# Case study: a three-helix minibinder on a DUF22 domain-containing protein

The surface considered here is a mixed one: two neighboring tryptophans in a loop, a greasy patch shared by a helix and several strands, and a few charged residues among them. It belongs to a DUF22 domain-containing protein from Atribacterota, and the sequence shown may be one domain of that protein. The binder is a minibinder of 74 residues.

Target sequence: MIKNLTHHPVTIFKNNSVYRSIEPEGIVPRCQEERIQIGEIDEIPIMTTRFGPVYNLPDKEEGVFLIVSPIVANALPERDDLLVPDLLVRDSQGHIIGAEALARVTWWGCETF

Starting binder sequence: QEYLGFMDEADRERLARMFREKYEYFLARFPGLSEEDRREAERALAAAVAEPEDFELQQAFRQILARLARRLNR

In silico complex, binder last:
Amino acid sequence: MIKNLTHHPVTIFKNNSVYRSIEPEGIVPRCQEERIQIGEIDEIPIMTTRFGPVYNLPDKEEGVFLIVSPIVANALPERDDLLVPDLLVRDSQGHIIGAEALARVTWWGCETF
Amino acid sequence: QEYLGFMDEADRERLARMFREKYEYFLARFPGLSEEDRREAERALAAAVAEPEDFELQQAFRQILARLARRLNR
């Protein structure tokens, strides 16, 4: 089962035509940013902004996958039930009208350099 | 960009900023990065921040940084 936790319909294209339109569930998770200290030089703090808490995200359920905005998926790479639209389909003016796939953010290694 | 892009404008700006900050953190970790590698990473960063909803561009940027980190940790 796939649930759409974004603001907009997610239209899946297959063979250059609409295959499925997945309507919003009405719940939209949000990610807040945090300011954290990552070190210091000469007693001057070095700060960065990183992903903070995620709100309104349902608990993981067996057999259920959740389409979320990329910011939420990037904030919680350990949640293996989160998907983002991938292989975006655009109209002639460049506006996103759908996707050909859904992708898993399996690893985001910025903090693990 | 319209609402049909899966994110509102505020979230698009937040994600773009987070990509830039992740790159700045990477530079702090690897100060000996060559200019050639830096240009490659910055081209990928520019593409990702221009289209923050495009997961392919995010993955390209992430994969470049991971490859460079692996090489520089040798």

On the target, W107 and W108 formed the aromatic loop region, with V105 and T106 beside them. P70, I71, N74 and A75 lay on a helix, while E33, F51, V84, D86, L88 and R90 lay on strands. H95 and I96 sat in another loop. Structures and outcomes alike were computed, not measured: each verdict on binding rests on how the interface of a predicted structure scored. Each variant was compared with the reference, the best design so far, and replaced it only if predicted to be better. The starting design, the first reference, had no trustworthy modelled placement on the target, so its contacts could not be read.

1. The first variant carried D54F, in the loop before helix 3, and Q58Y, on helix 3. If tested, it would be expected to come out behind the reference, which stayed in place. The substitutions exchanged a negative charge and a polar amide for two aromatic rings. Neither design had a dependable pose, so no contact explained the result, and the two effects could not be separated.

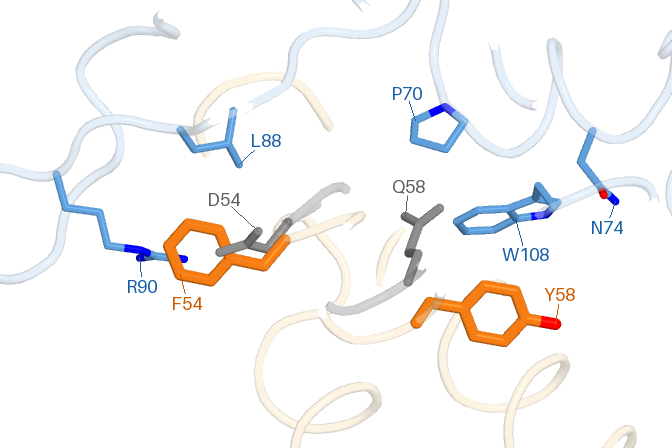
D54F and Q58Y in close-up, with the old side chains in gray, the new ones in orange and target residues P70, N74, L88, R90 and W108 in blue. Each close-up shows one of several predicted models, with close polar atoms joined by dashes; only those that persist from model to model count as bonds in the text.

2. The next variant combined M18E on helix 1 with A69I on helix 3. Together they seemed to leave predicted affinity intact, and the reference was kept. One substitution put a negative charge where a flexible, greasy side chain had been; the other enlarged a small nonpolar one. With the pose still unsettled, the model could not show whether either side chain met the target.

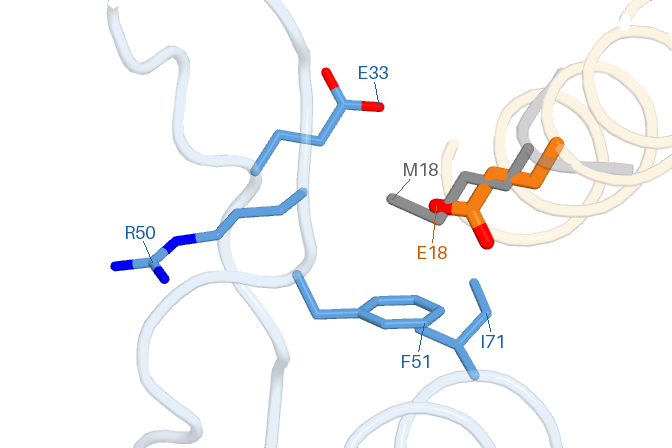
M18E on helix 1, drawn with target residues E33, R50, F51 and I71.

3. R29L, near the end of helix 1, was paired with E51F, in the loop before helix 3. As long as both were included, the binder was predicted to underperform the reference, which was retained. Two opposite charges had given way to two hydrophobic side chains. That may have cost solubility or favorable charge pairing, but no reliable contacts were available to test the idea.

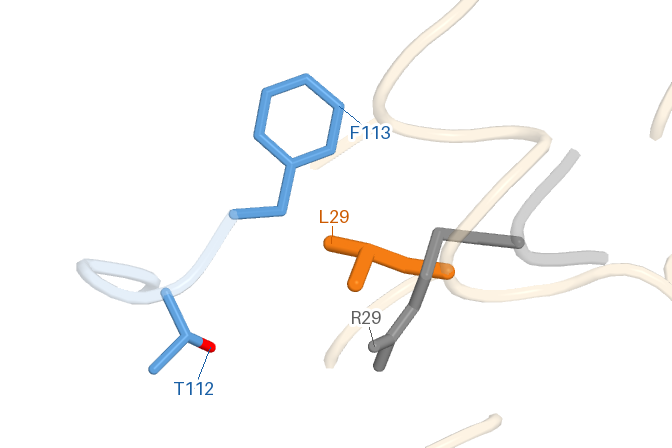
R29L at the end of helix 1, drawn with target residues T112 and F113.

4. R17E reversed a charge on helix 1. With the reference as the baseline, it kept predicted affinity for the target unchanged, and it was not carried forward. A swap from positive to negative should matter beside a charged partner, but without a dependable pose the model could not say what faced position 17.

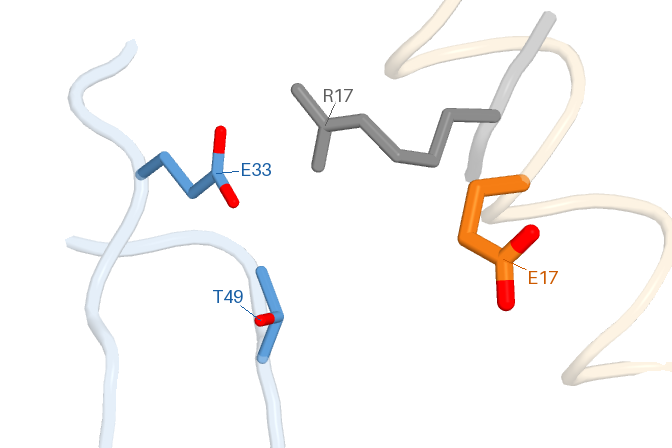
R17E on helix 1, drawn with target residues E33 and T49.

5. P52I replaced the proline in the loop before helix 3. Its effect on the target: a probable impairment, by prediction, so the reference stood. Proline restrains the backbone and isoleucine does so far less, so a loosened loop is one possible reason. The contacts could neither support nor exclude it, since neither pose was dependable.

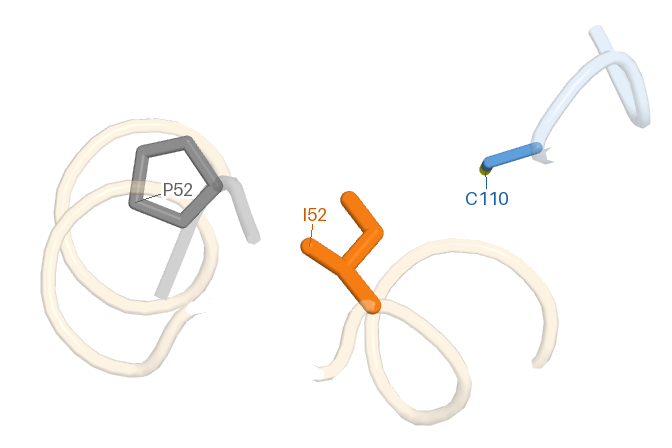
P52I in the loop before helix 3, with the earlier binder laid onto the new pose and target residue C110 drawn.

6. L4S changed a greasy residue in the N-terminal loop to a small polar one. If tested, it would be expected to come out level with the reference, which remained the starting design. Leucine offers far more nonpolar surface than serine, yet the prediction did not register the loss. No settled contacts were available to show why.

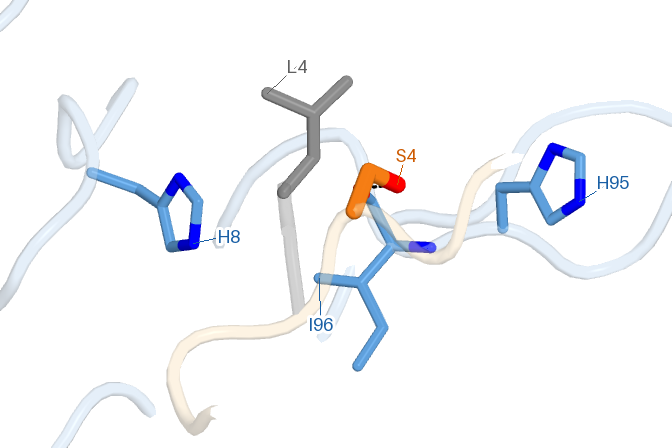
L4S in the N-terminal loop, drawn with target residues H8, H95 and I96.

7. A66G removed a methyl group from helix 3. It seemed to leave predicted affinity as it was, and the reference did not change. Glycine generally makes a helix more flexible than alanine does, but any such penalty was too small to show here, and the pose gave no reliable contacts to examine.

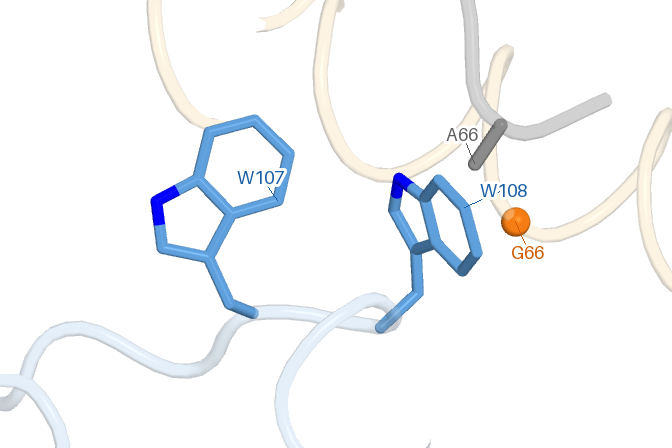
A66G on helix 3, drawn with target residues W107 and W108.

8. F55N changed the first residue of helix 3 from an aromatic to a polar amide. As long as it was included, the binder was predicted to outbind the reference, and this variant became the new reference. Its pose could now be read: N55 lay against the target's V84 and D86 and hydrogen-bonded to D86. An amide can bond to a carboxylate where a phenylalanine side chain cannot, which probably helped. The old contacts of F55 were unknown, so the comparison was one-sided.

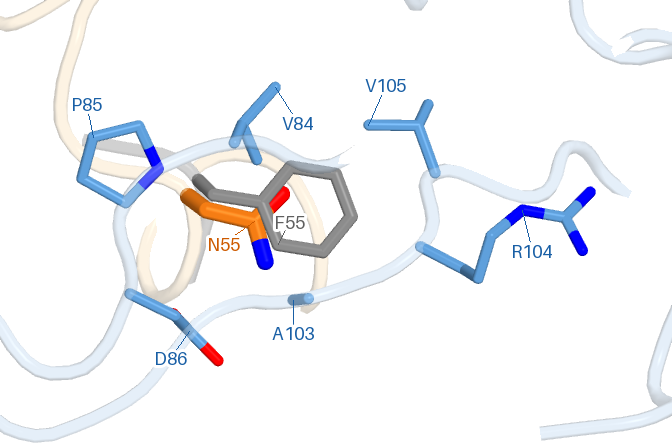
F55N at the start of helix 3, drawn with target residues V84, P85, D86, A103, R104 and V105.

9. Q58L was made one turn further along helix 3. With the reference as the baseline, it kept predicted affinity level, and N55 alone was carried on. Q58 had made no lasting contact, whereas L58 rested on the target's W107 and W108. Elsewhere, M18 left N74, N55 left V84, and R62 lost its hydrogen bond to the backbone of T106. The added greasy contact was probably offset by these losses.

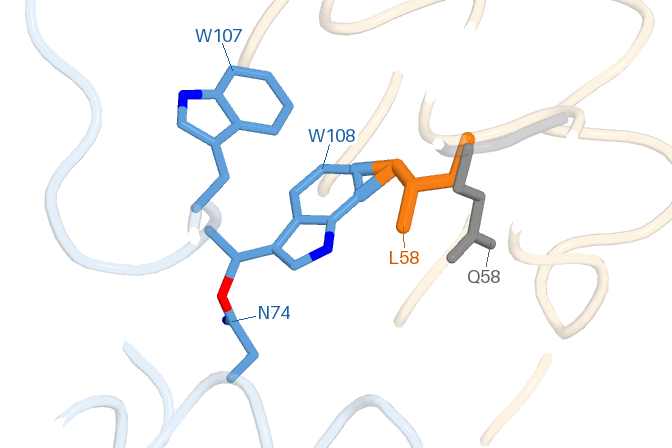
Q58L on helix 3, drawn with target residues N74, W107 and W108.

10. R14Y traded a positive charge on helix 1 for an aromatic ring. Its effect on the target: a probable wash, by prediction, and the reference was kept. R14 had formed a salt bridge with the target's E33 and a hydrogen bond to the backbone of C31. Y14 instead spread over C31, Q32, E33, T49, F51 and I71, and bonded to the backbone of Q32, R50 and G52. Broad contact appears to have made up for the lost charge pair.

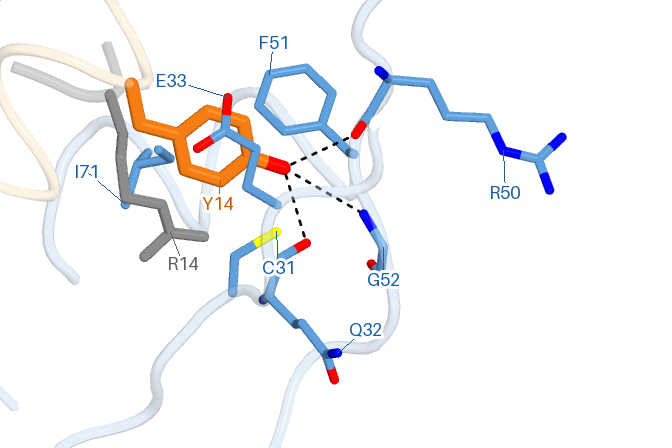
R14Y on helix 1, drawn with target residues C31, Q32, E33, R50, F51, G52 and I71.

11. L4K put a positive charge in the N-terminal loop. If tested, it would be expected to come out level with the reference, which was unchanged. Both L4 and K4 only grazed the target's I96, so the side chain had little to gain or lose there. Y3 did leave I96, M7 left S69 and F19 left W107, without a visible cost in the prediction.

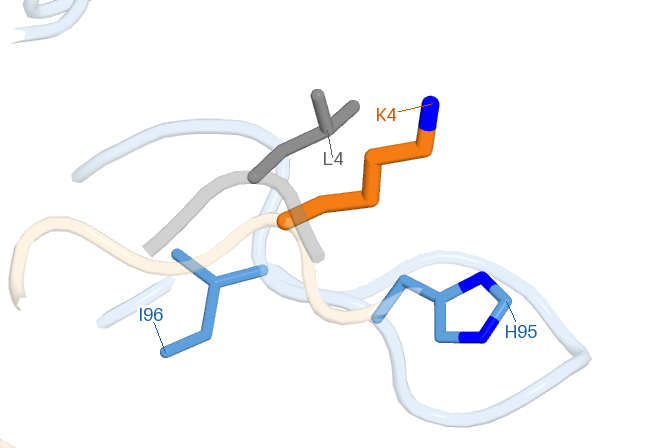
L4K in the N-terminal loop, drawn with target residues H95 and I96.

12. R62M replaced a charged side chain on helix 3 with a greasy one of similar reach. It seemed to leave predicted affinity intact, and it was not adopted. Both residues lay on the target's W107, but M62 gave up the hydrogen bond that R62 had made to the backbone of T106. Q59 joined W107 while K22 left it. The retained contact with the tryptophan may be why the change cost nothing visible.

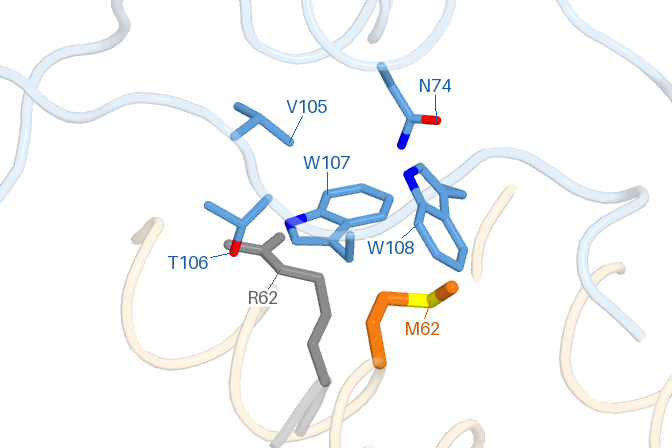
R62M on helix 3, drawn with target residues N74, V105, T106, W107 and W108.

13. Y25R exchanged an aromatic residue on helix 1 for a positively charged one. As long as it was included, the binder was predicted to outbind the reference by a wide margin, and it became the new reference. Y25 had made no lasting contact, and R25 only skimmed the target's W108. Around it, M18 settled on I71 and A75, and K22 bonded to the backbone of N74, while E21 lost its salt bridge with R35. These shifts do not account for so large a gain.

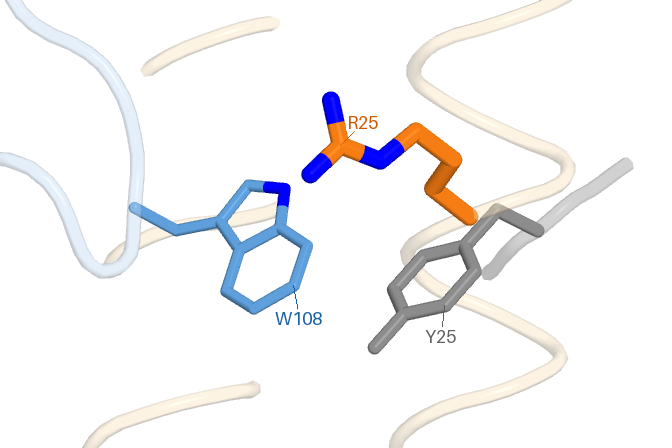
Y25R on helix 1, drawn with target residue W108.

14. K22R kept the positive charge on helix 1 but changed its shape. With the reference as the baseline, it held predicted affinity level, and K22 stayed. Both side chains bonded to the backbone of the target's N74 and rested on W107; R22 also reached F113. R62 gained a hydrogen bond to the backbone of T106, while R14 lost one to that of C31. The preserved charge and main contacts fit the even result.

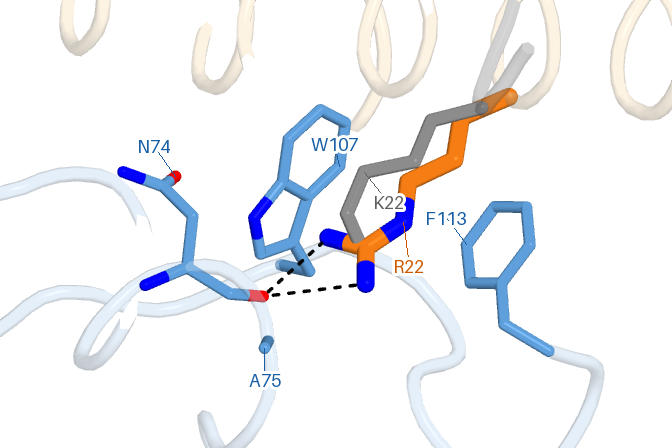
K22R on helix 1, drawn with target residues N74, A75, W107 and F113.

15. E53V, in the loop before helix 3, came together with R62Q on helix 3. Their joint effect on the target: a probable and severe impairment, by prediction, so the reference stood. E53 had lain against the target's I96, which V53 only brushed, along with L88. R62 had hydrogen-bonded to N74 and touched V105 and W107; Q62 kept only W107. F19 and F61 also left W107. Lost polar and aromatic contact probably contributed, but the shares of the two substitutions remain unknown.

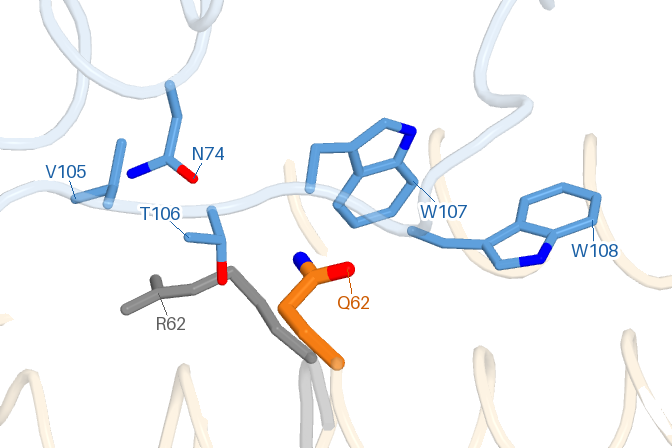
R62Q on helix 3, drawn with target residues N74, V105, T106, W107 and W108.

16. E2D shortened an acidic side chain near the N-terminus. If tested, it would be expected to come out level with the reference, which was retained. Neither E2 nor D2 made a lasting contact with the target, and the charge was the same, so little difference would be expected.

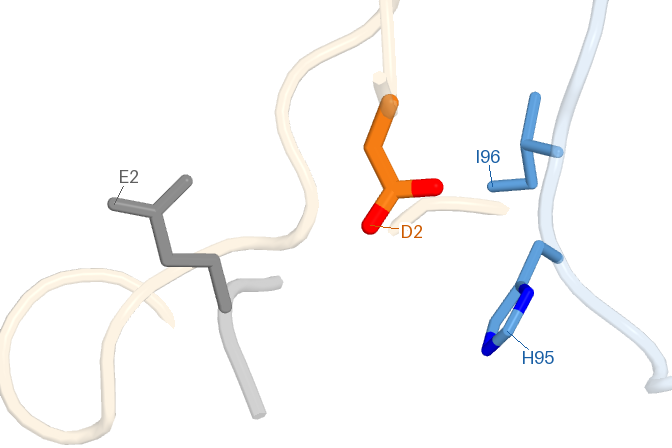
E2D near the N-terminus, with the earlier binder laid onto the new pose and target residues H95 and I96 drawn.

17. F61N and R62Q altered two adjacent residues on helix 3. Together they seemed to diminish predicted affinity, and neither was kept. F61 had rested on the target's W107, and N61 made no lasting contact. Q62 stayed on W107 and bonded to the backbone of W108, but lost R62's hydrogen bond to N74. F19 and K22 left W107 too. Reduced aromatic contact with the tryptophan is a likely factor, though the pair cannot be divided.

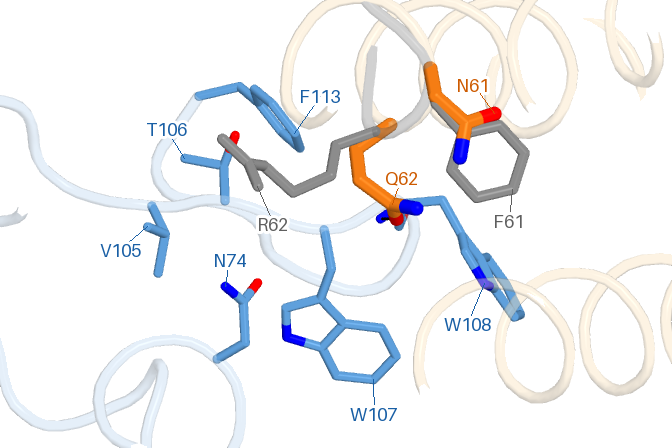
F61N and R62Q on helix 3, drawn with target residues N74, V105, T106, W107, W108 and F113.

18. K22R returned on helix 1, now with E53D in the loop before helix 3. As long as both were included, the binder was predicted to outbind the reference, and the pair was carried forward. R22 kept K22's hydrogen bond to the backbone of the target's N74 and its contact with W107. D53 only skimmed P70, L88 and I96, where E53 had lain against I96. M7 gained I71, and Q58 gained a hydrogen bond to N74. K22R alone had been level, so the gain may have come from E53D or from the combination; the contacts do not decide.

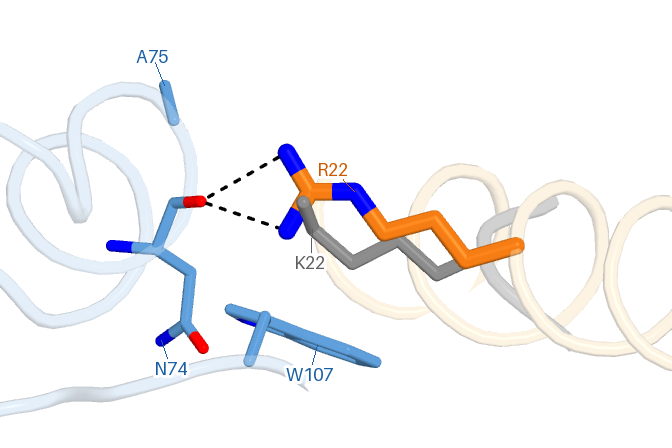
K22R on helix 1, drawn with target residues N74, A75 and W107.

19. E2D was made again, this time with A10E on helix 1. With the reference as the baseline, the two kept predicted affinity level, and the reference was unchanged. E2 now lay against the target's H95 and bonded to it through its own backbone; D2 lost both contacts. Neither A10 nor E10 made a lasting contact. The link to H95 was apparently worth little in the prediction.

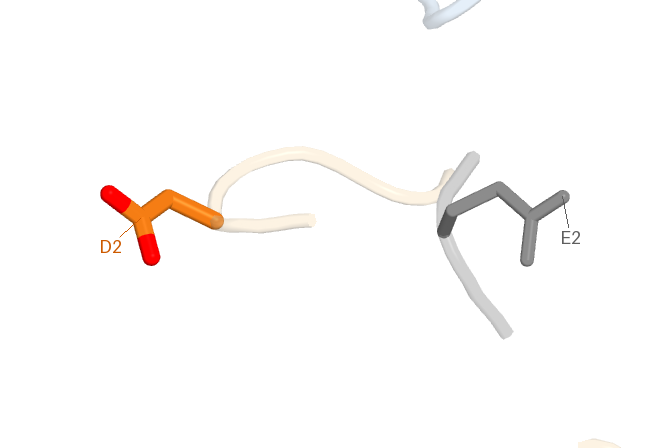
E2D near the N-terminus, with the earlier binder laid onto the new pose and no target residue close enough to be drawn.

The best design was therefore the variant carrying F55N, Y25R, K22R and E53D, predicted to be far better than the starting design and modelled with a confident interface.

Final binder sequence: QEYLGFMDEADRERLARMFRERYERFLARFPGLSEEDRREAERALAAAVAEPDDNELQQAFRQILARLARRLNR

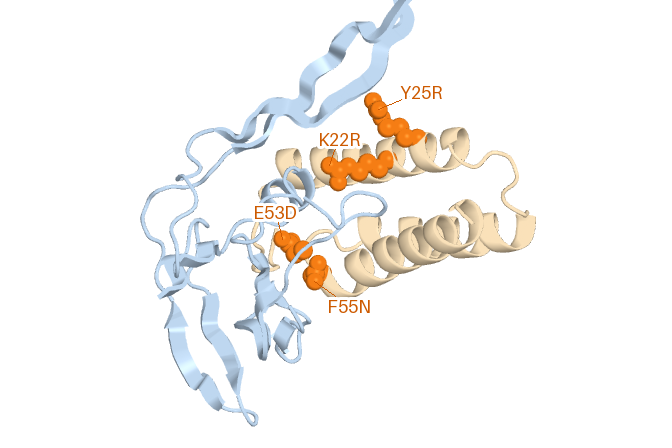
The whole final complex, with the target in pale blue, the binder in pale orange and the side chains that differ from the start as orange spheres.

What this target wanted, as far as the predictions show, was a greasy and aromatic core with polar partners at chosen points. In the final model, F19, F61 and R22 lay on the target's W107, while F26, F30, L65 and A69 covered W108. L15 and M18 met the helix around I71, and F6 met P85, L88 and I96. The predictions favored keeping F61 aromatic, though its loss was tested only alongside R62Q.

Around that core, position 55 favored a polar amide that could bond to D86. Position 22 favored a positive side chain reaching N74 and W107, with lysine and arginine level when compared alone. Position 25 strongly favored arginine over tyrosine, for reasons the contacts left open. R62 bonded to N74 and the backbone of T106; methionine was tolerated there in an earlier reference, while glutamine appeared only in pairs that fared worse. Position 14 accepted either arginine or tyrosine.

On the acidic side, E51 and D54 paired with the target's R90 in the final model, and R17 paired with E33. Aromatic replacements at 51 and 54 were best avoided, with the caution that each came with a second substitution. Position 53 seemed to suit a short acid better than valine, again only from paired changes. P52 was best left alone. Positions 2 and 4 tolerated every change tried, so effort was better spent on the residues facing the tryptophans, N74 and D86.